User: A leucine sits in the loop between a helix and a strand at this site on an AsnC family transcriptional regulator from Hyphomicrobiales. How does my nanobody meet that surface?

Target: MPKAKLDAIDQRIIGELQADARLSNVELADRVGLSPSPCLRRVKRLEQEGIIQGYRAVLNRDGVGLGFSAFLAIKIEGHANEHAVAFEDTVCAMPEVLACHLVSGDSDYLLEVVTADLEHYRQFLVERLLNLPIVREVKSNIAIQTRKAAAALPLTHAP

Starting nanobody: QVQLVESGGALVQPGGSLRLSCAASGFTFEILAMSWYRQAPGKEREWVAAIDTGNGRTSYEDSVKGRFTISRDDARNTVYLQMNSLKPEDTAVYYCARRTEDDFRYKSYWGQGTQVTVSS

Predicted structure:
Amino acid sequence: MPKAKLDAIDQRIIGELQADARLSNVELADRVGLSPSPCLRRVKRLEQEGIIQGYRAVLNRDGVGLGFSAFLAIKIEGHANEHAVAFEDTVCAMPEVLACHLVSGDSDYLLEVVTADLEHYRQFLVERLLNLPIVREVKSNIAIQTRKAAAALPLTHAP
Amino acid sequence: QVQLVESGGALVQPGGSLRLSCAASGFTFEILAMSWYRQAPGKEREWVAAIDTGNGRTSYEDSVKGRFTISRDDARNTVYLQMNSLKPEDTAVYYCARRTEDDFRYKSYWGQGTQVTVSS
């Protein structure tokens, strides 16, 4: 965490924006105790420095017909760097893959995958993922119910 | 216990035909797909053809479409690859593979391979 770049007002700005990114600059400035011009300069600096990486709508997955979620622990064969990079590039290009992590432990990667339903998930596994020769094993954990998602990052403030 | 054994690899002239077989034994779990792969010297193993056991659909890599046919004989627990109009580029070790599922654990099983050489 780049401590020297974020002061308390910066943290309040990004906290408000994590809760509601559609706030106008005037509304945001009022909430953080600034006039609009210095508030806008802080937001633009945070964007330019890459602290704010972007804005996107948070969607209801069931509402858009993508109600099936699963977490996949993947073991690949042979850990030569170039083969692993090719695997990463391949799976990261798949639109069904929401996240791809190189992980510690018995598996090599953890993926979050979303599809419309169980049948589409099976097709993804068989036709897209398991057809990759480097894939030795996939352990699938289906998300039966999502209790918390898309949480804001916790920002630490001195009391 | 679980085995996949390829056979039928040979030396053939360009334009020739060959039929590969892959006999399976010891499988007691769900089979999702049966497939063929090949590996030419110095290259990565690449997918060639597959059959989805749920719906019987077959699929092929573009360079072999119309020349190769995958099929199966469930009574003999065997999958075949009929290879026609063989080209020198088809020279490779051919592997059969099975994709399985057991309690949401998905695995790939491979045979030891059979050598196909296409040259005059």

Reply: That is target Leu130, with each chain numbered sequentially rather than by an antibody scheme. Binder Arg99 in CDR3 rests against it, while binder Phe104, Tyr106 and Ser108 pair backbones with the target strand. In CDR2, Asp52 and Arg57 form salt bridges to Arg122 and Glu127 on the target helix. All structures and binding changes here come from a model's predictions of each variant's interface, not from measurement.

User: What does G54A+R99K+R105I do?

Reply: G54A+R99K+R105I is a predicted gain and becomes the baseline. Binder Lys99 trades arginine's hydrogen bond to the target Leu130 backbone for one to Asn131, and lies against target Val126 as well as Leu130. Binder Ile105 gives up a salt bridge to target Glu137 but removes a positive charge near target Lys139, which may ease repulsion. Binder Ala54 only grazes target Arg122. No single replacement can take the credit.

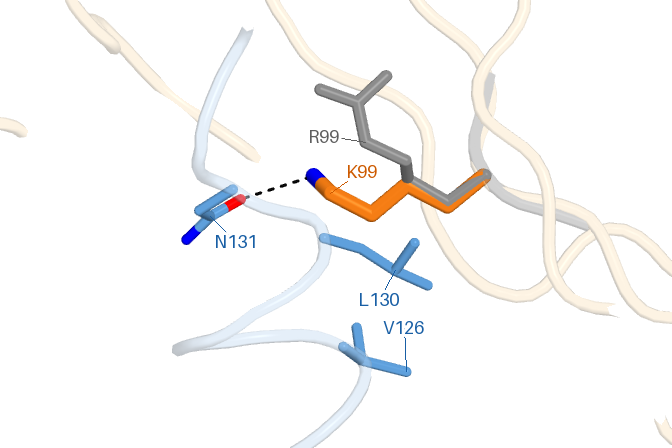
R99K is shown with the old side chain gray, the new one orange, and target Val126, Leu130 and Asn131 blue. Only one of the repeated predictions is pictured each time, with dashes for its possible hydrogen bonds; only those that persist from model to model count as bonds in the text.

User: How about K99R+Y106R+S108D?

Reply: K99R+Y106R+S108D is computed to be strongly unfavorable, so the baseline stays. There, binder Tyr106 nestles against target Leu125, Leu130, Val138 and Ser140, while binder Ser108 makes only light contact. The mutant cannot be placed reliably, so its contacts are unknown. A charge in the tyrosine's largely nonpolar surroundings is one plausible cause.

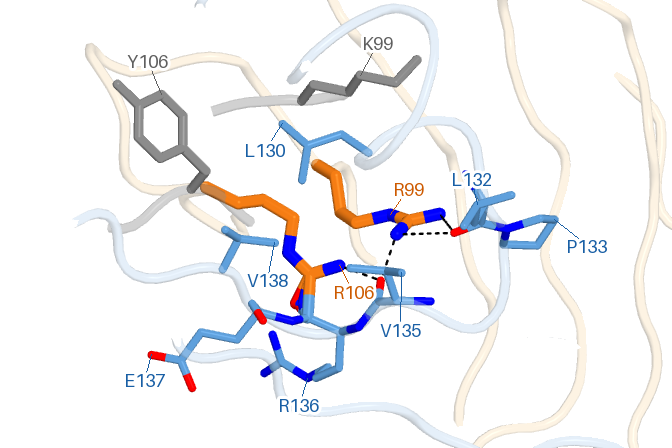
Y106R and K99R are shown with target Leu130, Arg136 and Val138 among their neighbors.

User: And L32W+A33V+K107D?

Reply: L32W+A33V+K107D brings a large predicted loss and is dropped. In the baseline, CDR1 residue Leu32 leans on target Val126, binder Ala33 brushes it, and binder Lys107 forms a salt bridge with target Glu137. The mutant has no trustworthy structure, but aspartate could repel that glutamate, and tryptophan could crowd the helix.

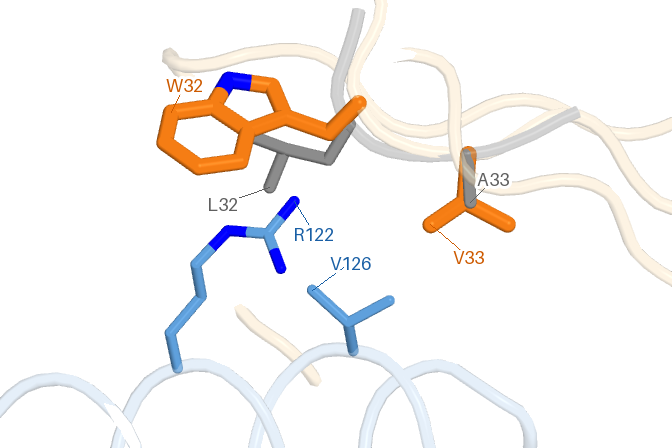
A33V and L32W are overlaid on the earlier design's pose beside target Arg122 and Val126.

User: What happens with K99W alone?

Reply: K99W is predicted to boost binding greatly, making this mutant the baseline. Binder Lys99 reaches target Val126, Leu130 and Asn131, whereas Trp99 hydrogen-bonds to the Leu130 backbone and spreads across target Leu130, Val135 and Arg136. The indole probably suits this junction of loop and strand because it combines a broad nonpolar face with a hydrogen-bond donor. Framework Tyr37 also gains a bond to the target Leu130 backbone.

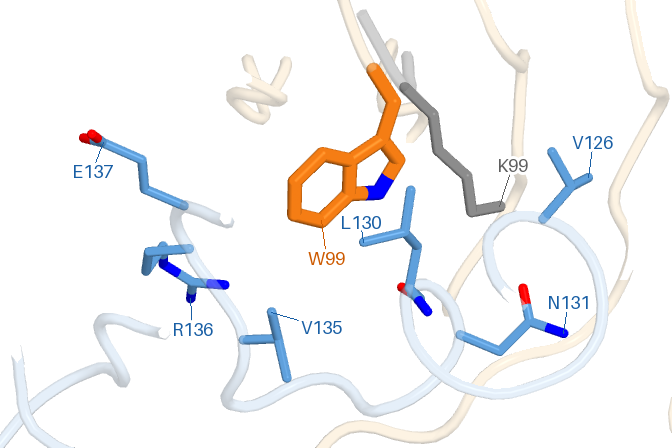
K99W appears among target Val126, Leu130, Asn131, Val135, Arg136 and Glu137.

User: What about F104G+K107R?

Reply: F104G+K107R is computed to be about neutral and is not kept. Binder Gly104 loses the ring's packing against target Ser140 and Ile142 but retains the backbone bond to Ser140. Binder Arg107 adds a salt bridge to target Glu137, which the lysine merely touches in this baseline. The effects may cancel, or both may be small.

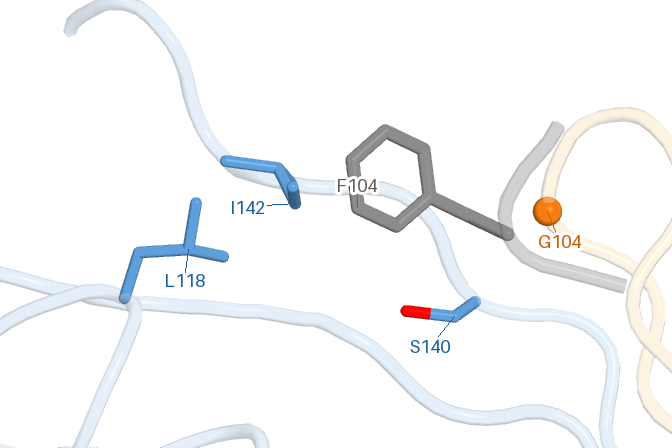
F104G is drawn with target Leu118, Ser140 and Ile142.

User: How does D52S+A54I fare in CDR2?

Reply: D52S+A54I is predicted to diminish binding, so the baseline holds. Binder Ser52 loses aspartate's salt bridge to target Arg122 and most of its contact with Val126. Binder Ile54 sits against that arginine, as alanine does. The missing charge pair is a likely cause, even though binder Glu101 picks up a bridge to the same arginine, but the replacements are not tested separately.

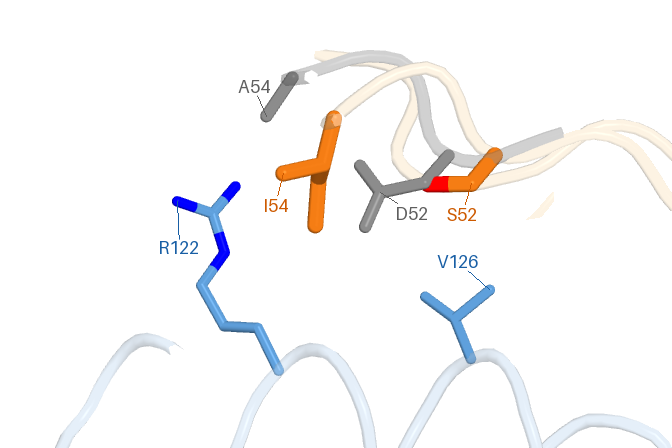
D52S and A54I are shown beside target Arg122 and Val126.

User: What does L32F do?

Reply: L32F leaves predicted binding essentially unchanged and is not adopted. Binder Phe32 keeps leucine's contacts with target Arg122 and Val126 and extends to Leu125 and Leu130. However, binder Trp99 loses its hydrogen bond to the target Leu130 backbone, which may offset the extra packing.

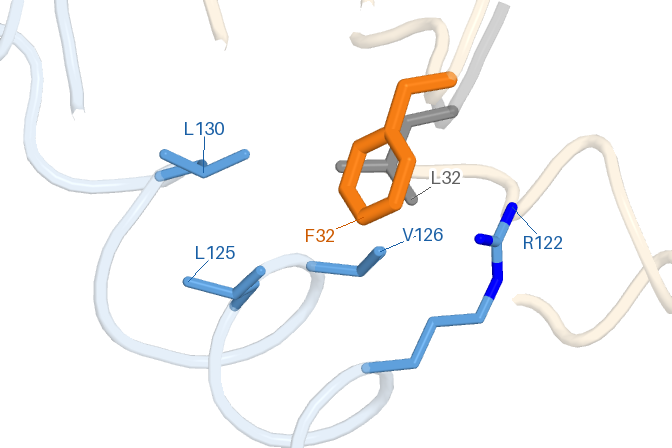
L32F appears with target Arg122, Leu125, Val126 and Leu130.

User: And W99S?

Reply: A large predicted loss follows from W99S, so tryptophan stays. Binder Ser99 still touches target Leu130, but lacks the bond to its backbone and the reach to Val135 and Arg136. Binder Tyr106 gains contact with that leucine, apparently without replacing what the indole supplies.

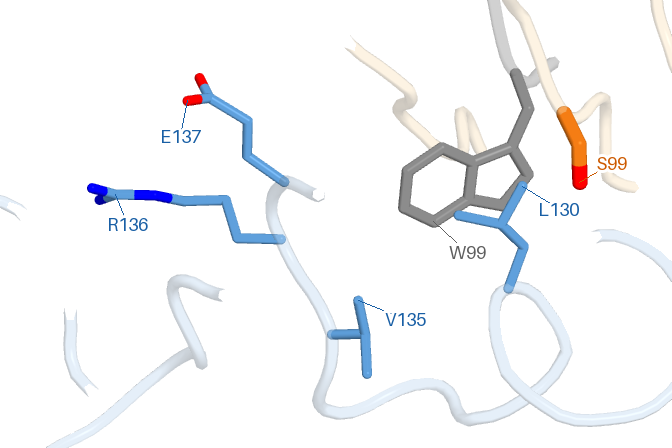
W99S is drawn with target Leu130, Val135, Arg136 and Glu137.

User: What comes of L32I+A33L?

Reply: L32I+A33L is computed to be favorable and becomes the baseline. Binder Ile32 only skims target Arg122, Val126 and Leu130, a looser contact than leucine's. Binder Leu33 rests on target Val126, as alanine does, and binder Ser108 gains packing against target Arg136. The larger side chain at 33 may cover the valine better, but the contacts do not clearly explain the gain.

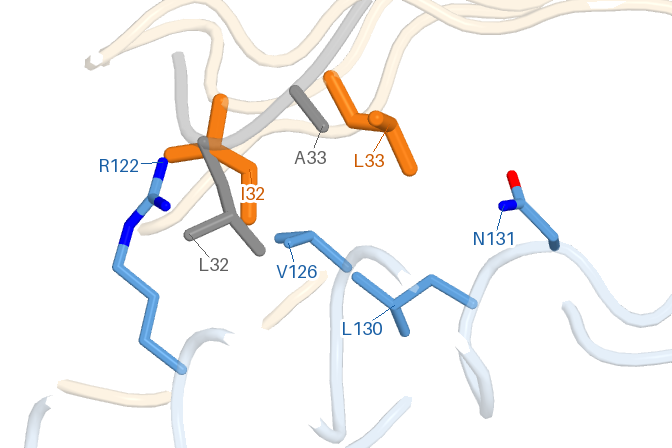
L32I and A33L are shown with target Arg122, Val126, Leu130 and Asn131.

User: How about S35K+I105V+S108M?

Reply: S35K+I105V+S108M is predicted to diminish binding sharply and is discarded. Binder Ser35 in CDR1 scarcely reaches target Asn131, while Lys35 bonds to it and to the Leu130 backbone. Binder Tyr37 loses its bonds to that same loop, suggesting that lysine displaces it. Binder Met108 keeps the backbone pairing with target Arg136 but loses serine's additional hydrogen bond and packing. Binder Val105 touches target Glu137 as well as Lys139. The loss cannot be assigned to one replacement.

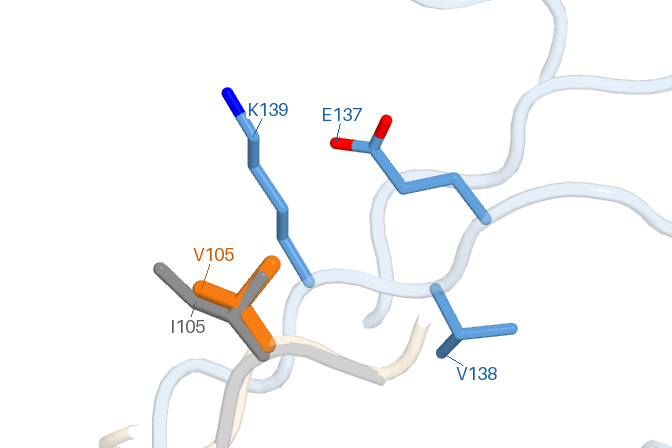
I105V appears beside target Glu137, Val138 and Lys139.

User: What does I105D+S108D give?

Reply: I105D+S108D gives a large predicted loss, leaving the baseline in place. There, binder Ile105 lies against target Lys139, and binder Ser108 bonds to the target Arg136 backbone. Aspartates might seem suited to those basic neighbors, yet no dependable binding arrangement emerges. Repulsion from target Glu137, or the cost of burying charge, could be responsible.

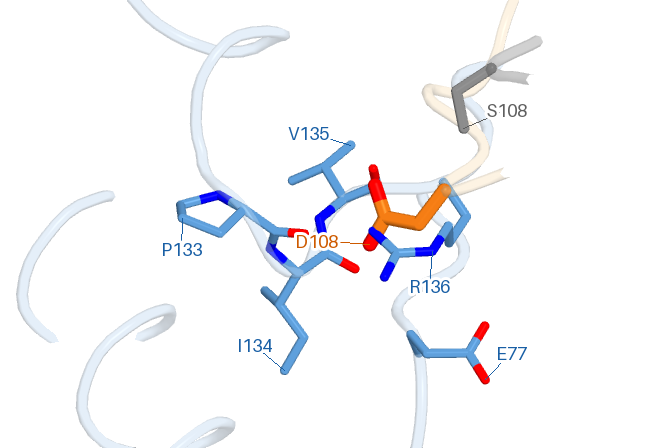
S108D is overlaid on the earlier design's pose near target Glu77, Pro133, Ile134, Val135 and Arg136.

User: And A54G+F104N+I105L?

Reply: Predicted binding hardly moves with A54G+F104N+I105L, which is not carried forward. Binder Asn104 keeps the backbone bond and packing with target Ser140 but loses the ring's contacts with Leu118 and Ile142. Binder Leu105 still meets target Lys139, and binder Gly54 still grazes target Arg122. This suggests that the backbone at 104 matters more than the ring.

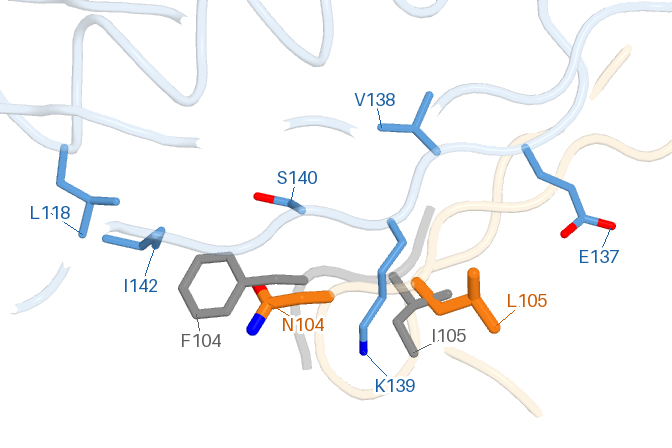
F104N and I105L are drawn with target Leu118, Glu137, Val138, Lys139, Ser140 and Ile142.

User: What about W99L+K107R?

Reply: W99L+K107R is computed to be highly unfavorable and is set aside. Binder Leu99 touches target Leu130 but loses the bond to its backbone and the contacts with Val135, Arg136 and Glu137. Binder Arg107 again adds a salt bridge to that glutamate. Since K107R also occurs in a neutral mutant, losing the indole is the likelier cause, and nonpolar character alone seems insufficient.

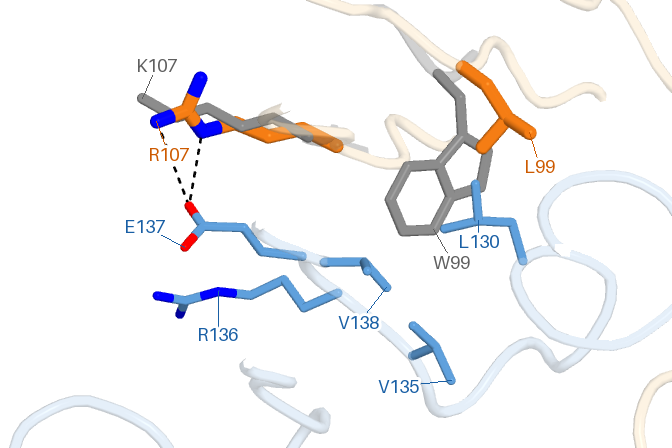
W99L and K107R appear with target Leu130, Val135, Arg136, Glu137 and Val138.

User: How does W99Q+F104G+K107R do?

Reply: W99Q+F104G+K107R is a predicted loss, so the baseline stands. Binder Gln99 retains only a glancing contact with target Leu130. Binder Gly104 keeps its backbone bond to target Ser140, and binder Arg107 bridges to target Glu137. That pair is neutral on an earlier baseline, which points to position 99. The contacts do not explain why this loss is milder than those with serine or leucine.

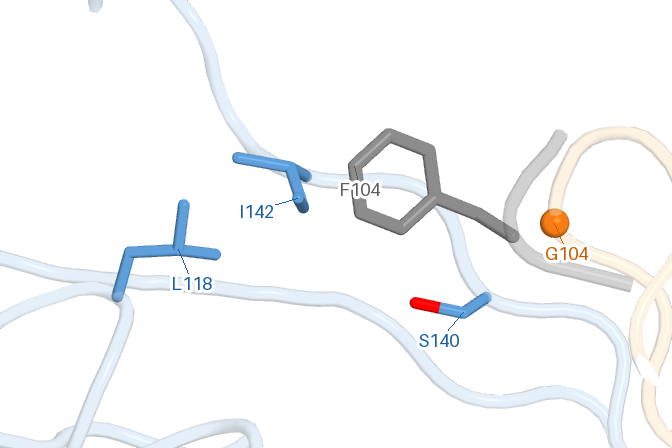
F104G is shown near target Leu118, Ser140 and Ile142.

User: What happens with L33I+R57K?

Reply: L33I+R57K makes no appreciable predicted difference and is not kept. Binder Ile33 preserves the contact with target Val126 and adds Leu130, while binder Lys57 maintains the salt bridge to target Glu127. Both replacements conserve the side chain's chemistry, which probably explains the tolerance.

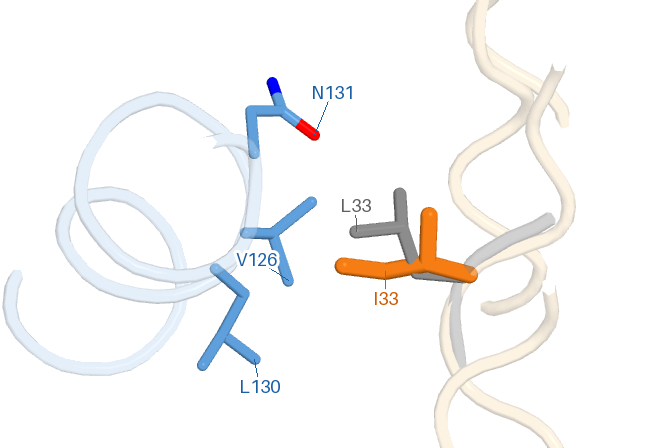
L33I is drawn beside target Val126, Leu130 and Asn131.

User: Which design is best overall, and what does this target want?

Reply: The best carries L32I+A33L+G54A+R99W+R105I, a large predicted gain over the start, with a confidently modelled interface.

Final nanobody: QVQLVESGGALVQPGGSLRLSCAASGFTFEIILMSWYRQAPGKEREWVAAIDTANGRTSYEDSVKGRFTISRDDARNTVYLQMNSLKPEDTAVYYCARWTEDDFIYKSYWGQGTQVTVSS

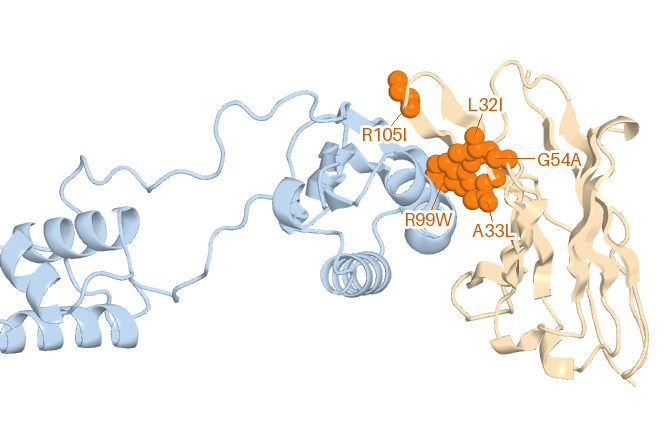
The whole final complex shows the target in pale blue and the binder in pale orange, with side chains that differ from the start as orange spheres.

Above all, the predictions favor tryptophan at binder position 99, bonding to the target Leu130 backbone and covering the neighboring strand. They also favor backbone pairing from binder positions 104, 106 and 108 to target Ser140, Val138 and Arg136. The side chain at 104 can vary, while the best design retains Tyr106 and the small, polar Ser108. Isoleucine or leucine appears to suit binder position 105.

Along the helix, they favor aliphatic side chains at binder positions 32 and 33 near target Val126, an acid at binder 52 facing target Arg122, and a base at binder 57 facing target Glu127. Framework Tyr37 and Trp47 hold the target loop around Asn131.

The clearest thing to avoid is a smaller residue in place of binder Trp99. The predictions also disfavor mutants with aspartate at binder 105, 107 or 108, arginine at 106, tryptophan at 32, lysine at 35 or methionine at 108, although that evidence comes only from combined replacements.